Designing a minibinder against a Vibrio N-acetyltransferase

The target is an N-acetyltransferase from an unclassified Vibrio, possibly just one domain of it.

Target sequence: MASPRVLKSQITDITCGENVTIIEPSNVYGCELKDDVFVGPFVENQKNTVIGARSKIQSHTFICEYVTIGSDCFVGHGVMFANDLFKEGKPDPNPESWGRTLIADNVTIGSNATLPETKSGQVLSDTLISCHLLRDLRRVP

Starting minibinder: GETITMLITLHPKLNDDGTLDIYWEAPSKDGEEALWSVRPKADRKEGTVTLTFTNEDDPSDVWETTLPLEEFDRMVHMMFPGKKYKLED

Backbone model:
């Protein structure tokens, strides 16, 4: 009877500020976590990401490469960040072609959100950067 | 006009001459997905930037929001580190 090789989740190569908390099990590596950041369990937080001070990442959230989250953010449970646009109907192995996502300061992202959102209709296929901010919008008469 | 709070997703491009082209994909007032041009305009006396969102297919379909200039500047710097940009006032 074969047995699987079992590897532990890794919390490695982290640049962190003061009072950072990471709840195991989580896979958090190659990233920067500013002061007072909280990372809940069952989180994947990939390399080349930045989490701003006092931000909280709730359980089961996936943070792909090239995500920058501002300060004082709340990222709910099971949020999915994606950076592969699948322009040729398959994953593109070149990291330079991956999308970049910025979450501005003071943003709350509800549980089970996917960022950037997939929309029906026409999408701007040439933009590599999305910036997400929480704002009060007013209709102009 | 009504005010709603929402998470907006901006798609910025910084041109070689330092101008910003900013787009937003969101439903029109009729509910159809639309492309919106987003024009930032500073009020340096008040220290604010107003973003005006205009539906490219219906110029009467307009939203706006105002945020601190320093917050807008920080966002642009995070998106385009080390780059200079122009902000109309």
């Amino acid at each position: 009877m074969a047995s699987p090789r079992v590897l532990k989740s890794q919390i490695t190569d982290i640049t962190c500020g003061e009072n950072v908390t990471i709840i195991e099990p989580s896979n958090v590596y190659g990233c920067e976590l500013k002061d007072d950041v909280f990372v809940g369990p069952f989180v994947e937080n990939q390399k080349n990401t930045v989490i701003g001070a006092r931000s909280k990442i709730q359980s089961h959230t996936f943070i792909c490469e090239y995500v920058t989250i501002g300060s004082d953010c709340f990222v709910g449970h099971g949020v999915m960040f994606a950076n592969d646009l699948f322009k040729e109907g398959k994953p593109d192995p070149n990291p330079e072609s991956w999308g970049r996502t910025l979450i501005a300061d003071n943003v709350t992202i509800g549980s089970n959100a996917t960022l950037p959102e997939t929309k029906s209709g026409q999408v701007l296929s040439d933009t590599l950067i999305s910036c997400h901010l929480l704002r009060d919008l007013r209709r102009v008469p | 006009g009504e005010t709603i709070t929402m998470l907006i997703t901006l798609h910025p491009k910084l041109n070689d001459d330092g101008t910003l082209d900013i787009y937003w994909e969101a439903p029109s007032k009729d509910g159809e997905e639309a492309l919106w041009s987003v024009r930032p305009k500073a009020d340096r006396k008040e220290g604010t930037v107003t973003l005006t969102f205009t539906n490219e297919d219906d110029p009467s379909d307009v939203w706006e929001t105002t945020l601190p200039l320093e917050e807008f500047d920080r966002m642009v710097h995070m998106m385009f580190p080390g780059k200079k940009y122009k902000l109309e006032d």

All structures and binding outcomes here are computed predictions, and none comes from an assay.

Is the predicted effect of mutating the binder's Ile8 to Arg positive, negative or null?

Result: Strongly negative. In the starting design, Ile8 sits on the binder's first strand, forms a backbone hydrogen bond with the target's Leu133, and rests against Leu133, Arg135 and Leu137. With arginine, no reliable complex emerges. A positive charge probably fits poorly between two leucines and beside another arginine. The starting sequence remains the working design.

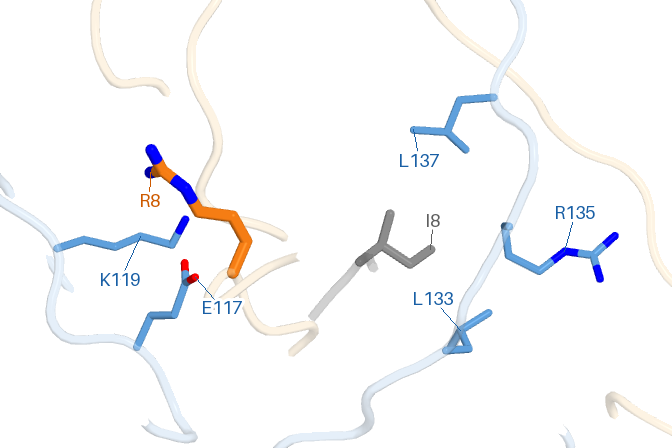
Ile8 to Arg is overlaid on the earlier pose, with the old side chain gray, the new one orange, and target residues including Leu133, Arg135 and Leu137 blue. Only one of the repeated predictions is pictured each time, with dashes for its possible hydrogen bonds; the text goes by what most predictions agree on, which may be fewer bonds.

Suppose the binder's Phe80 becomes Ala. Is binding predicted to drop?

Result: Yes, it is predicted to drop steeply. Phe80 lies in a loop after the helix and covers the target's Ile129. The alanine variant has no dependable placement, plausibly because a methyl group cannot replace the ring's nonpolar surface. Phe80 stays.

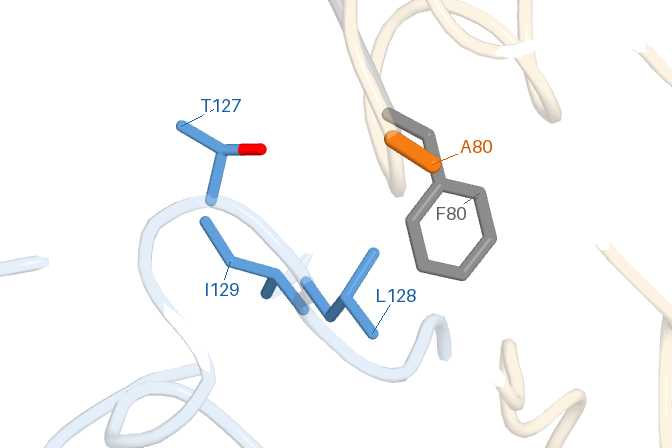
Phe80 to Ala is shown near the target's Thr127, Leu128 and Ile129.

Do the binder mutations Leu10 to Phe and Glu64 to Asp together improve predicted binding, or are they a liability?

Result: They are a predicted liability. On the first strand, Phe10 keeps leucine's backbone bond to the target's Cys131 and its contact with Leu133, and adds packing against Cys131. On the fifth strand, Asp64 keeps the backbone bond to the target's Arg138 and the contact with Val140, and gains a salt bridge to Arg138.

These look like gains, but the binder's Ile8 loses its side-chain contact with the target's Leu133. The larger ring may disturb its neighbours, though this step cannot separate the two mutations. Neither is kept.

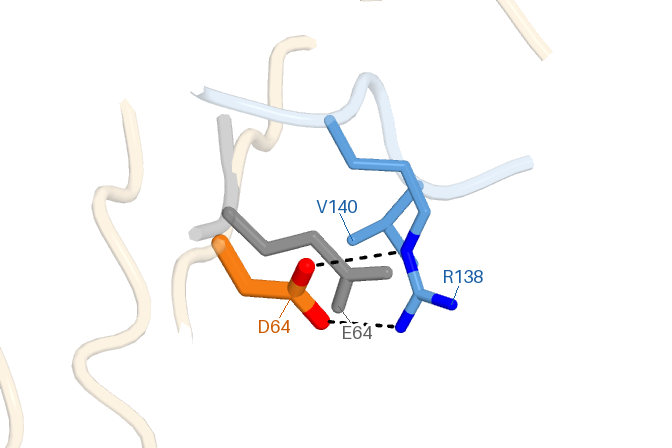
Glu64 to Asp is shown with the target's Arg138 and Val140.

Taken alone, does the binder's Leu10 to Thr have a positive, negative or null effect on predicted affinity?

Result: Negative, by a wide margin, and the model cannot settle on a complex. Threonine could make the same backbone bond to the target's Cys131, so the side chain is the likely cause. Shorter and more polar than leucine, it would cover the target's Leu133 less well. Leu10 stays.

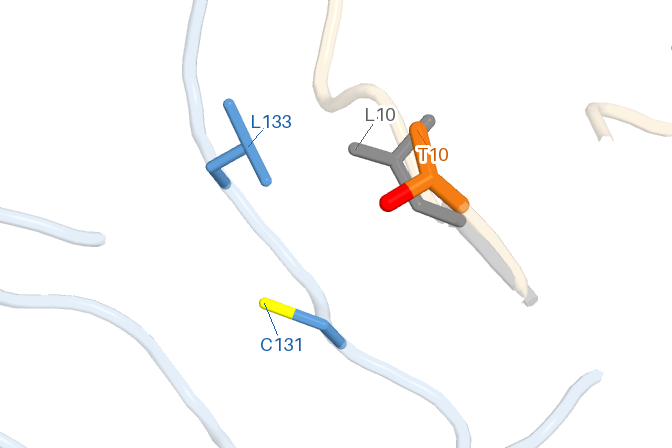
Leu10 to Thr is overlaid on the earlier pose beside the target's Cys131 and Leu133.

Assume Thr9 to Ser and Met79 to Leu are introduced into the binder. Is binding predicted to drop?

Result: No, it is predicted to rise. Ser9, on the first strand, keeps threonine's hydrogen bond to the target's His132 while giving up the packing against it. In the helix, Leu79 still meets the target's Ile129 and Cys131, and touches Arg100 where methionine touched Leu102. Elsewhere, the binder's Leu10 gains contact with the target's Cys131, and its Arg74 loses a salt bridge to the target's Asp105.

Leucine is less flexible than methionine and may fill this largely nonpolar patch at a lower cost in motion, but either mutation could be responsible. Both enter the working design.

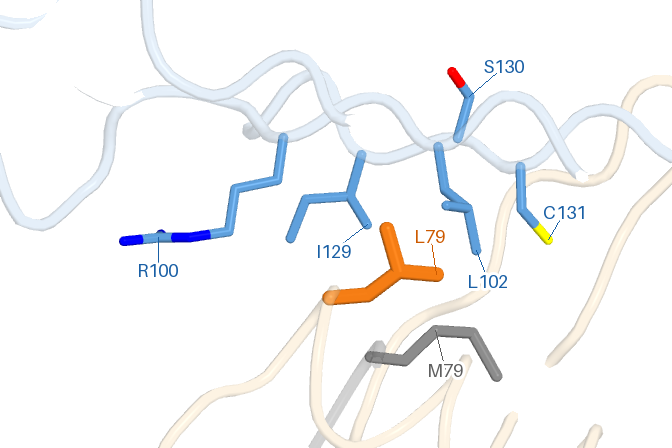
Met79 to Leu is shown among the target's Arg100, Leu102, Ile129 and Cys131.

Are Ile8 to Trp, Tyr23 to Met and Trp24 to Leu, made together in the binder, a help or a liability for predicted binding?

Result: A severe predicted liability, leaving no trustworthy pose. In the working design, Ile8 and the second strand's Trp24 both lean on the target's Leu137, while Tyr23 touches the target's Val123 and Leu124. Enlarging one partner of Leu137 and shrinking the other may spoil the fit, although no single mutation can be blamed. All three are discarded.

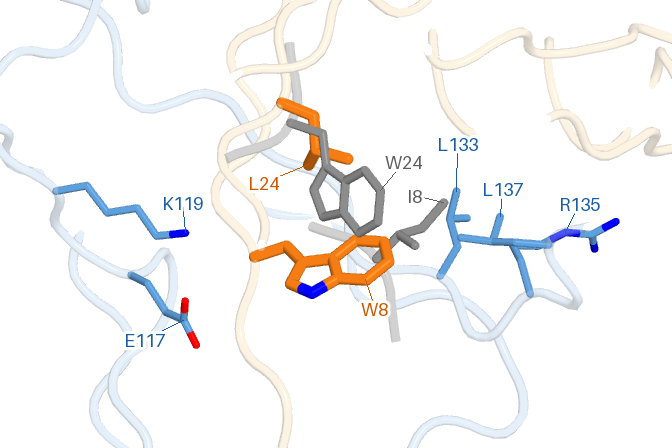
Ile8 to Trp and Trp24 to Leu are overlaid on the earlier pose near the target's Leu133, Arg135 and Leu137.

Is the expected effect of the binder's Pro12 to Lys positive, negative or null?

Result: Sharply negative. Pro12, toward the end of the first strand, nestles against the target's Ile129, and the lysine variant cannot be placed with confidence. Replacing a compact, rigid ring with a flexible, charged chain may both weaken that nonpolar contact and loosen the backbone. Pro12 is retained.

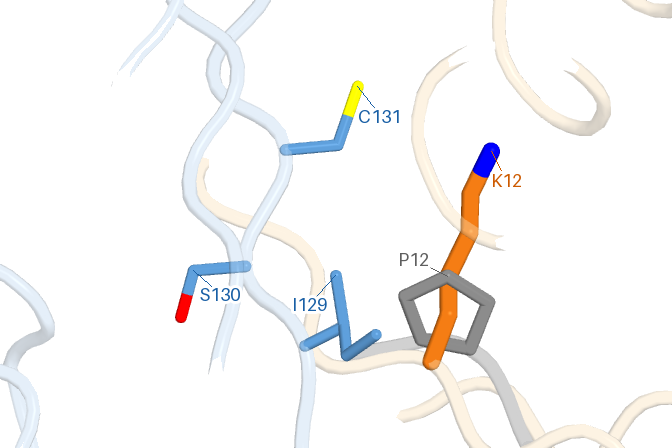
Pro12 to Lys is shown beside the target's Ile129, Ser130 and Cys131.

If the binder's Thr5 becomes Tyr, is binding predicted to drop?

Result: No, it is predicted to stay about level. Thr5, on the first strand, touches the target's Leu134 and hydrogen-bonds to Asp136. Tyrosine loses that bond but lies across Leu134, Arg135 and Asp136. Broader packing may offset the lost bond and a few lost contacts nearby. The working design keeps Thr5.

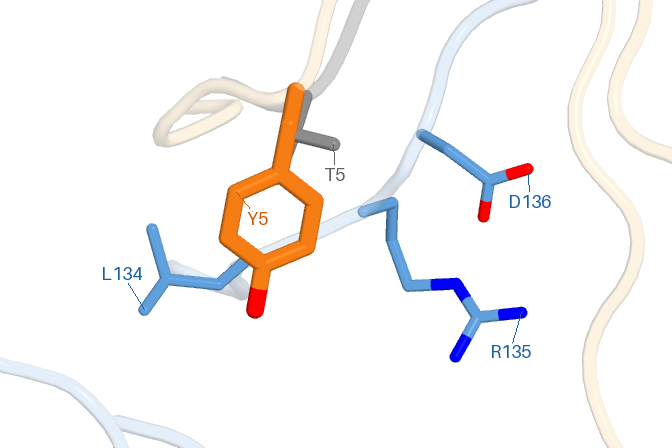
Thr5 to Tyr is shown with the target's Leu134, Arg135 and Asp136.

Do the binder's Leu35 to Glu and Leu79 to Gln improve predicted binding, or are they a liability?

Result: They are a major predicted liability, and no convincing complex forms in the model. Leu35, on the third strand, touches the target's Val123, and Leu79 lies against the target's Arg100, Ile129 and Cys131. Both mutations put polar groups where hydrocarbon met the target, and shielding such groups from water is usually costly. Either could explain the loss, and both leucines stay.

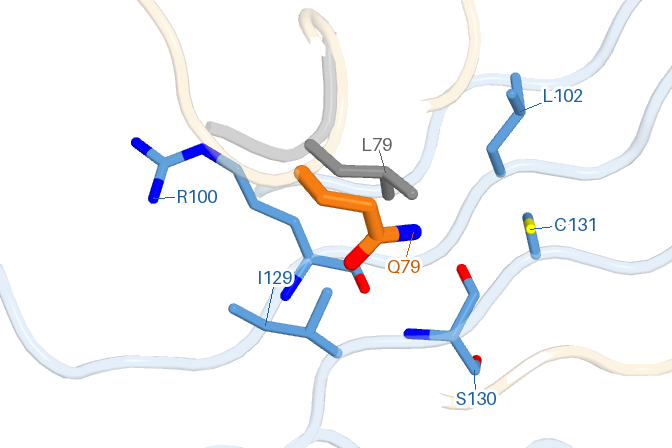
Leu79 to Gln is overlaid on the earlier pose among the target's Arg100, Leu102, Ile129 and Cys131.

Is the combined effect of the binder's Glu2 to Gln, Ser9 to Leu and Glu64 to Trp predicted to be positive, negative or null?

Result: Negative. Gln2, in the opening loop, keeps the backbone bond to the target's Arg139 and adds packing against it. Leu9 touches the target's Glu117 and His132 but cannot make serine's hydrogen bond to His132. Trp64 keeps its backbone bond to the target's Arg138 and rests on that residue, losing the Val140 contact and a salt bridge to Arg138 that Glu64 makes in the working design.

The target's Arg135 also loses its contact with the binder's Ile8 and a hydrogen bond from the binder's Thr65. The new packing apparently fails to repay these losses, and the set is dropped.

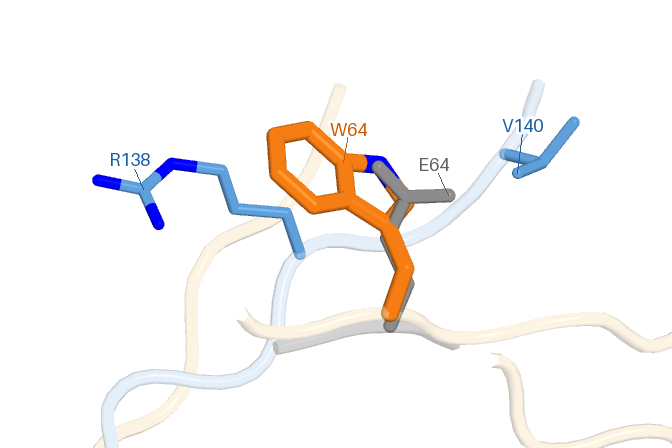
Glu64 to Trp is shown with the target's Arg138 and Val140.

Assume the binder's Met78 is changed to Ile. Is binding predicted to fall?

Result: No, it is predicted to rise, and this time one mutation earns the credit. Both side chains reach from the helix to the target's Thr68 and Leu102, so the partners alone do not explain the gain. The stiffer, branched isoleucine may fit them more snugly. The binder's Leu79 also picks up the target's Ser130, and the binder's Lys29 no longer sits close to the like-charged Arg139 of the target. Ile78 joins the working design.

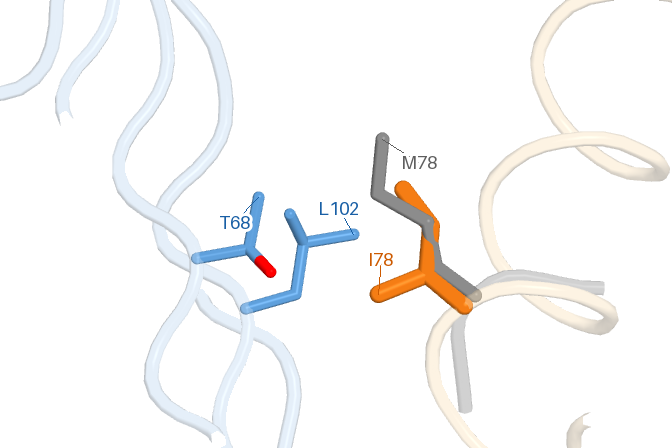
Met78 to Ile is shown against the target's Thr68 and Leu102.

Does pairing Leu10 to Ile with Leu79 to Tyr in the binder help predicted binding, or is it a liability?

Result: It is a heavy predicted liability, with no reliable pose. Both leucines touch the target's Cys131, and Leu79 is by now surrounded by the target's Arg100 to Leu102 and Ile129 to Cys131. Tyrosine may be too bulky for that space, and isoleucine's earlier branch may fit poorly at position 10. Their effects cannot be separated, and neither is adopted.

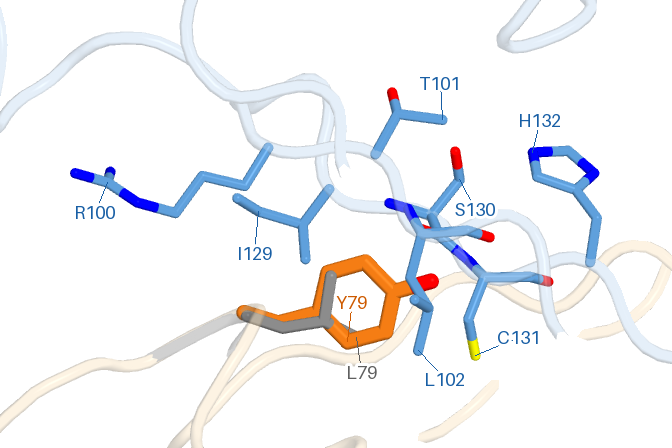
Leu79 to Tyr is overlaid on the earlier pose near the target's Arg100, Leu102, Ile129 and Cys131.

Do the binder's Glu25 to Pro and Val62 to Leu have a positive, negative or null effect on computed affinity?

Result: Essentially null. On the second strand, Pro25 loses glutamate's hydrogen bond and packing with the target's Ser120 but still touches Leu124. On the fifth, Leu62 preserves valine's backbone bond and packing with the target's Val140. The Ser120 contact seems dispensable, and the working design is unchanged.

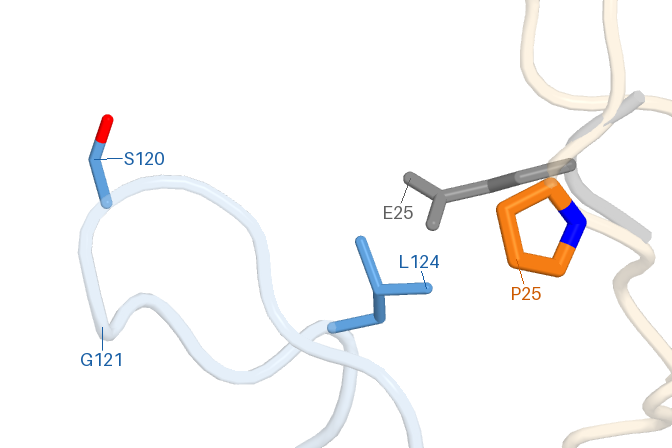
Glu25 to Pro is shown near the target's Ser120, Gly121 and Leu124.

With Tyr23 to Phe and Ser60 to Ala in the binder, is binding predicted to drop?

Result: No, it is predicted to hold roughly steady. Phe23 lacks tyrosine's contact with the target's Leu124, and loop position 60 has no consistent target partner before or after. Both positions appear peripheral, and the mutations are not carried forward.

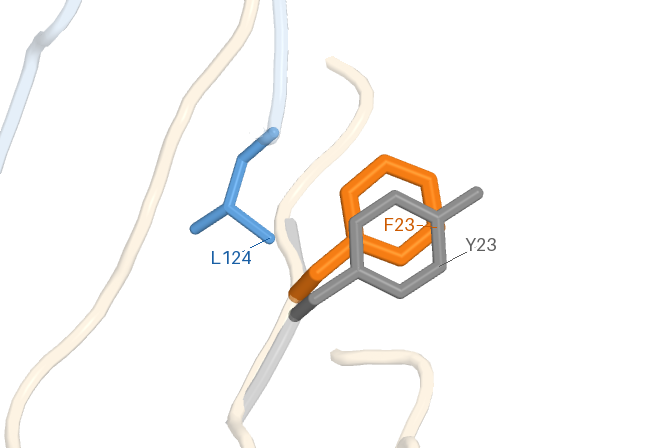
Tyr23 to Phe is shown with the target's Leu124.

Do the binder's Leu7 to Arg, Val62 to Ile and Glu64 to Leu improve predicted binding, or are they a liability?

Result: They improve predicted binding. On the first strand, Leu7 touches the target's Val107, His132 and Leu133. Arg7 keeps Val107, exchanges the other two for Ile109, and forms a salt bridge with the target's Glu117, which also gains a hydrogen bond from the binder's Ser9. Arginine plausibly suits this spot because its stem can lie on nonpolar residues while its tip reaches an acid.

Ile62 and Leu64 preserve the backbone bonds to the target's Val140 and Arg138, respectively, and both touch Val140. Leu64 gives up the salt bridge and packing with Arg138, so those are evidently not essential. All three mutations enter the working design, with the credit undivided.

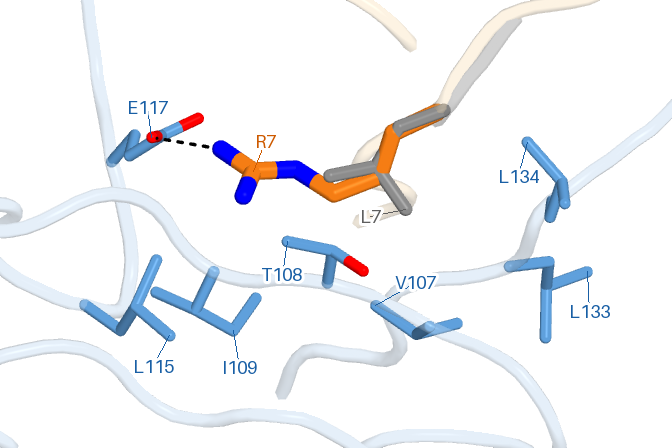
Leu7 to Arg is shown with target residues including Val107, Ile109 and Glu117.

Is the predicted effect of the binder's Glu33 to Gln, Asp61 to Thr and Met75 to Ile positive, negative or null?

Result: About null. On the third strand, Gln33 trades a salt bridge and packing with the target's Lys119 for a hydrogen bond involving the backbone. On the fifth, Thr61 replaces a salt bridge to the target's Arg139 with a hydrogen bond. In the helix, Ile75 keeps the target's Leu102 and Leu133 and adds Cys131. The changes may each be small or may cancel, and none is kept.

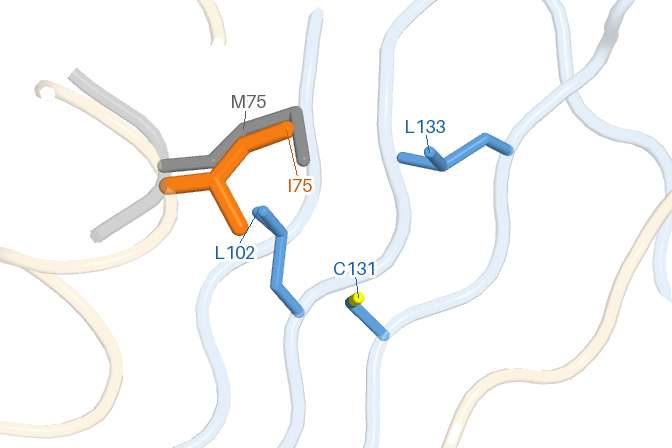
Met75 to Ile is shown among the target's Leu102, Cys131 and Leu133.

The best design overall carries Leu7 to Arg, Thr9 to Ser, Val62 to Ile, Glu64 to Leu, Met78 to Ile and Met79 to Leu. It is predicted to bind far better than the starting design, with a confidently modelled interface.

Final minibinder: GETITMRISLHPKLNDDGTLDIYWEAPSKDGEEALWSVRPKADRKEGTVTLTFTNEDDPSDIWLTTLPLEEFDRMVHILFPGKKYKLED

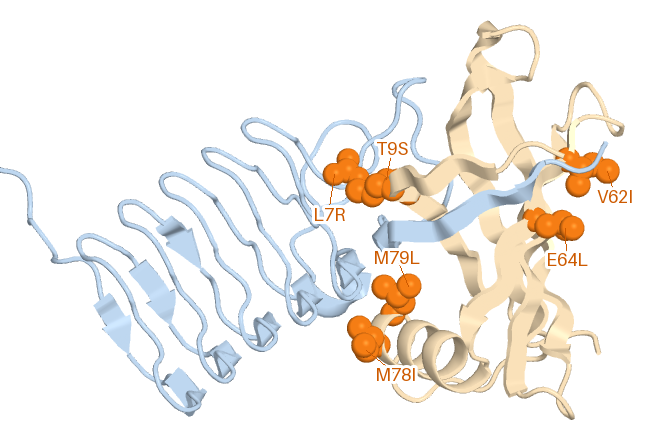
The whole final complex shows the target in pale blue and the binder in pale orange, with side chains that differ from the start as orange spheres.

The predictions favor a binder that holds the target's Cys131 to Val140 stretch through backbone hydrogen bonds from its first and fifth strands, backed by closely fitting nonpolar side chains. On the binder, that means Ile8 and Trp24 at the target's Leu137, Leu10 at Cys131, Pro12 and Phe80 at Ile129, Ile78 at Thr68 and Leu102, and Leu79 between Arg100 and Cys131. The best model also has a small hydroxyl side chain at position 9 for the target's His132 and Glu117, arginine at 7 for Glu117, and aliphatic residues at 62 and 64 for Val140, though these were only tested in combinations.

Binder positions 5, 25 and 60 appear more forgiving, as do the salt bridges along the edge. The predictions disfavor charged or polar replacements at 8, 10 and 12 and loss of the ring at 80. With less certainty, because other mutations came along, they also argue against large aromatics at 8, 10 and 79 and a polar side chain at 79.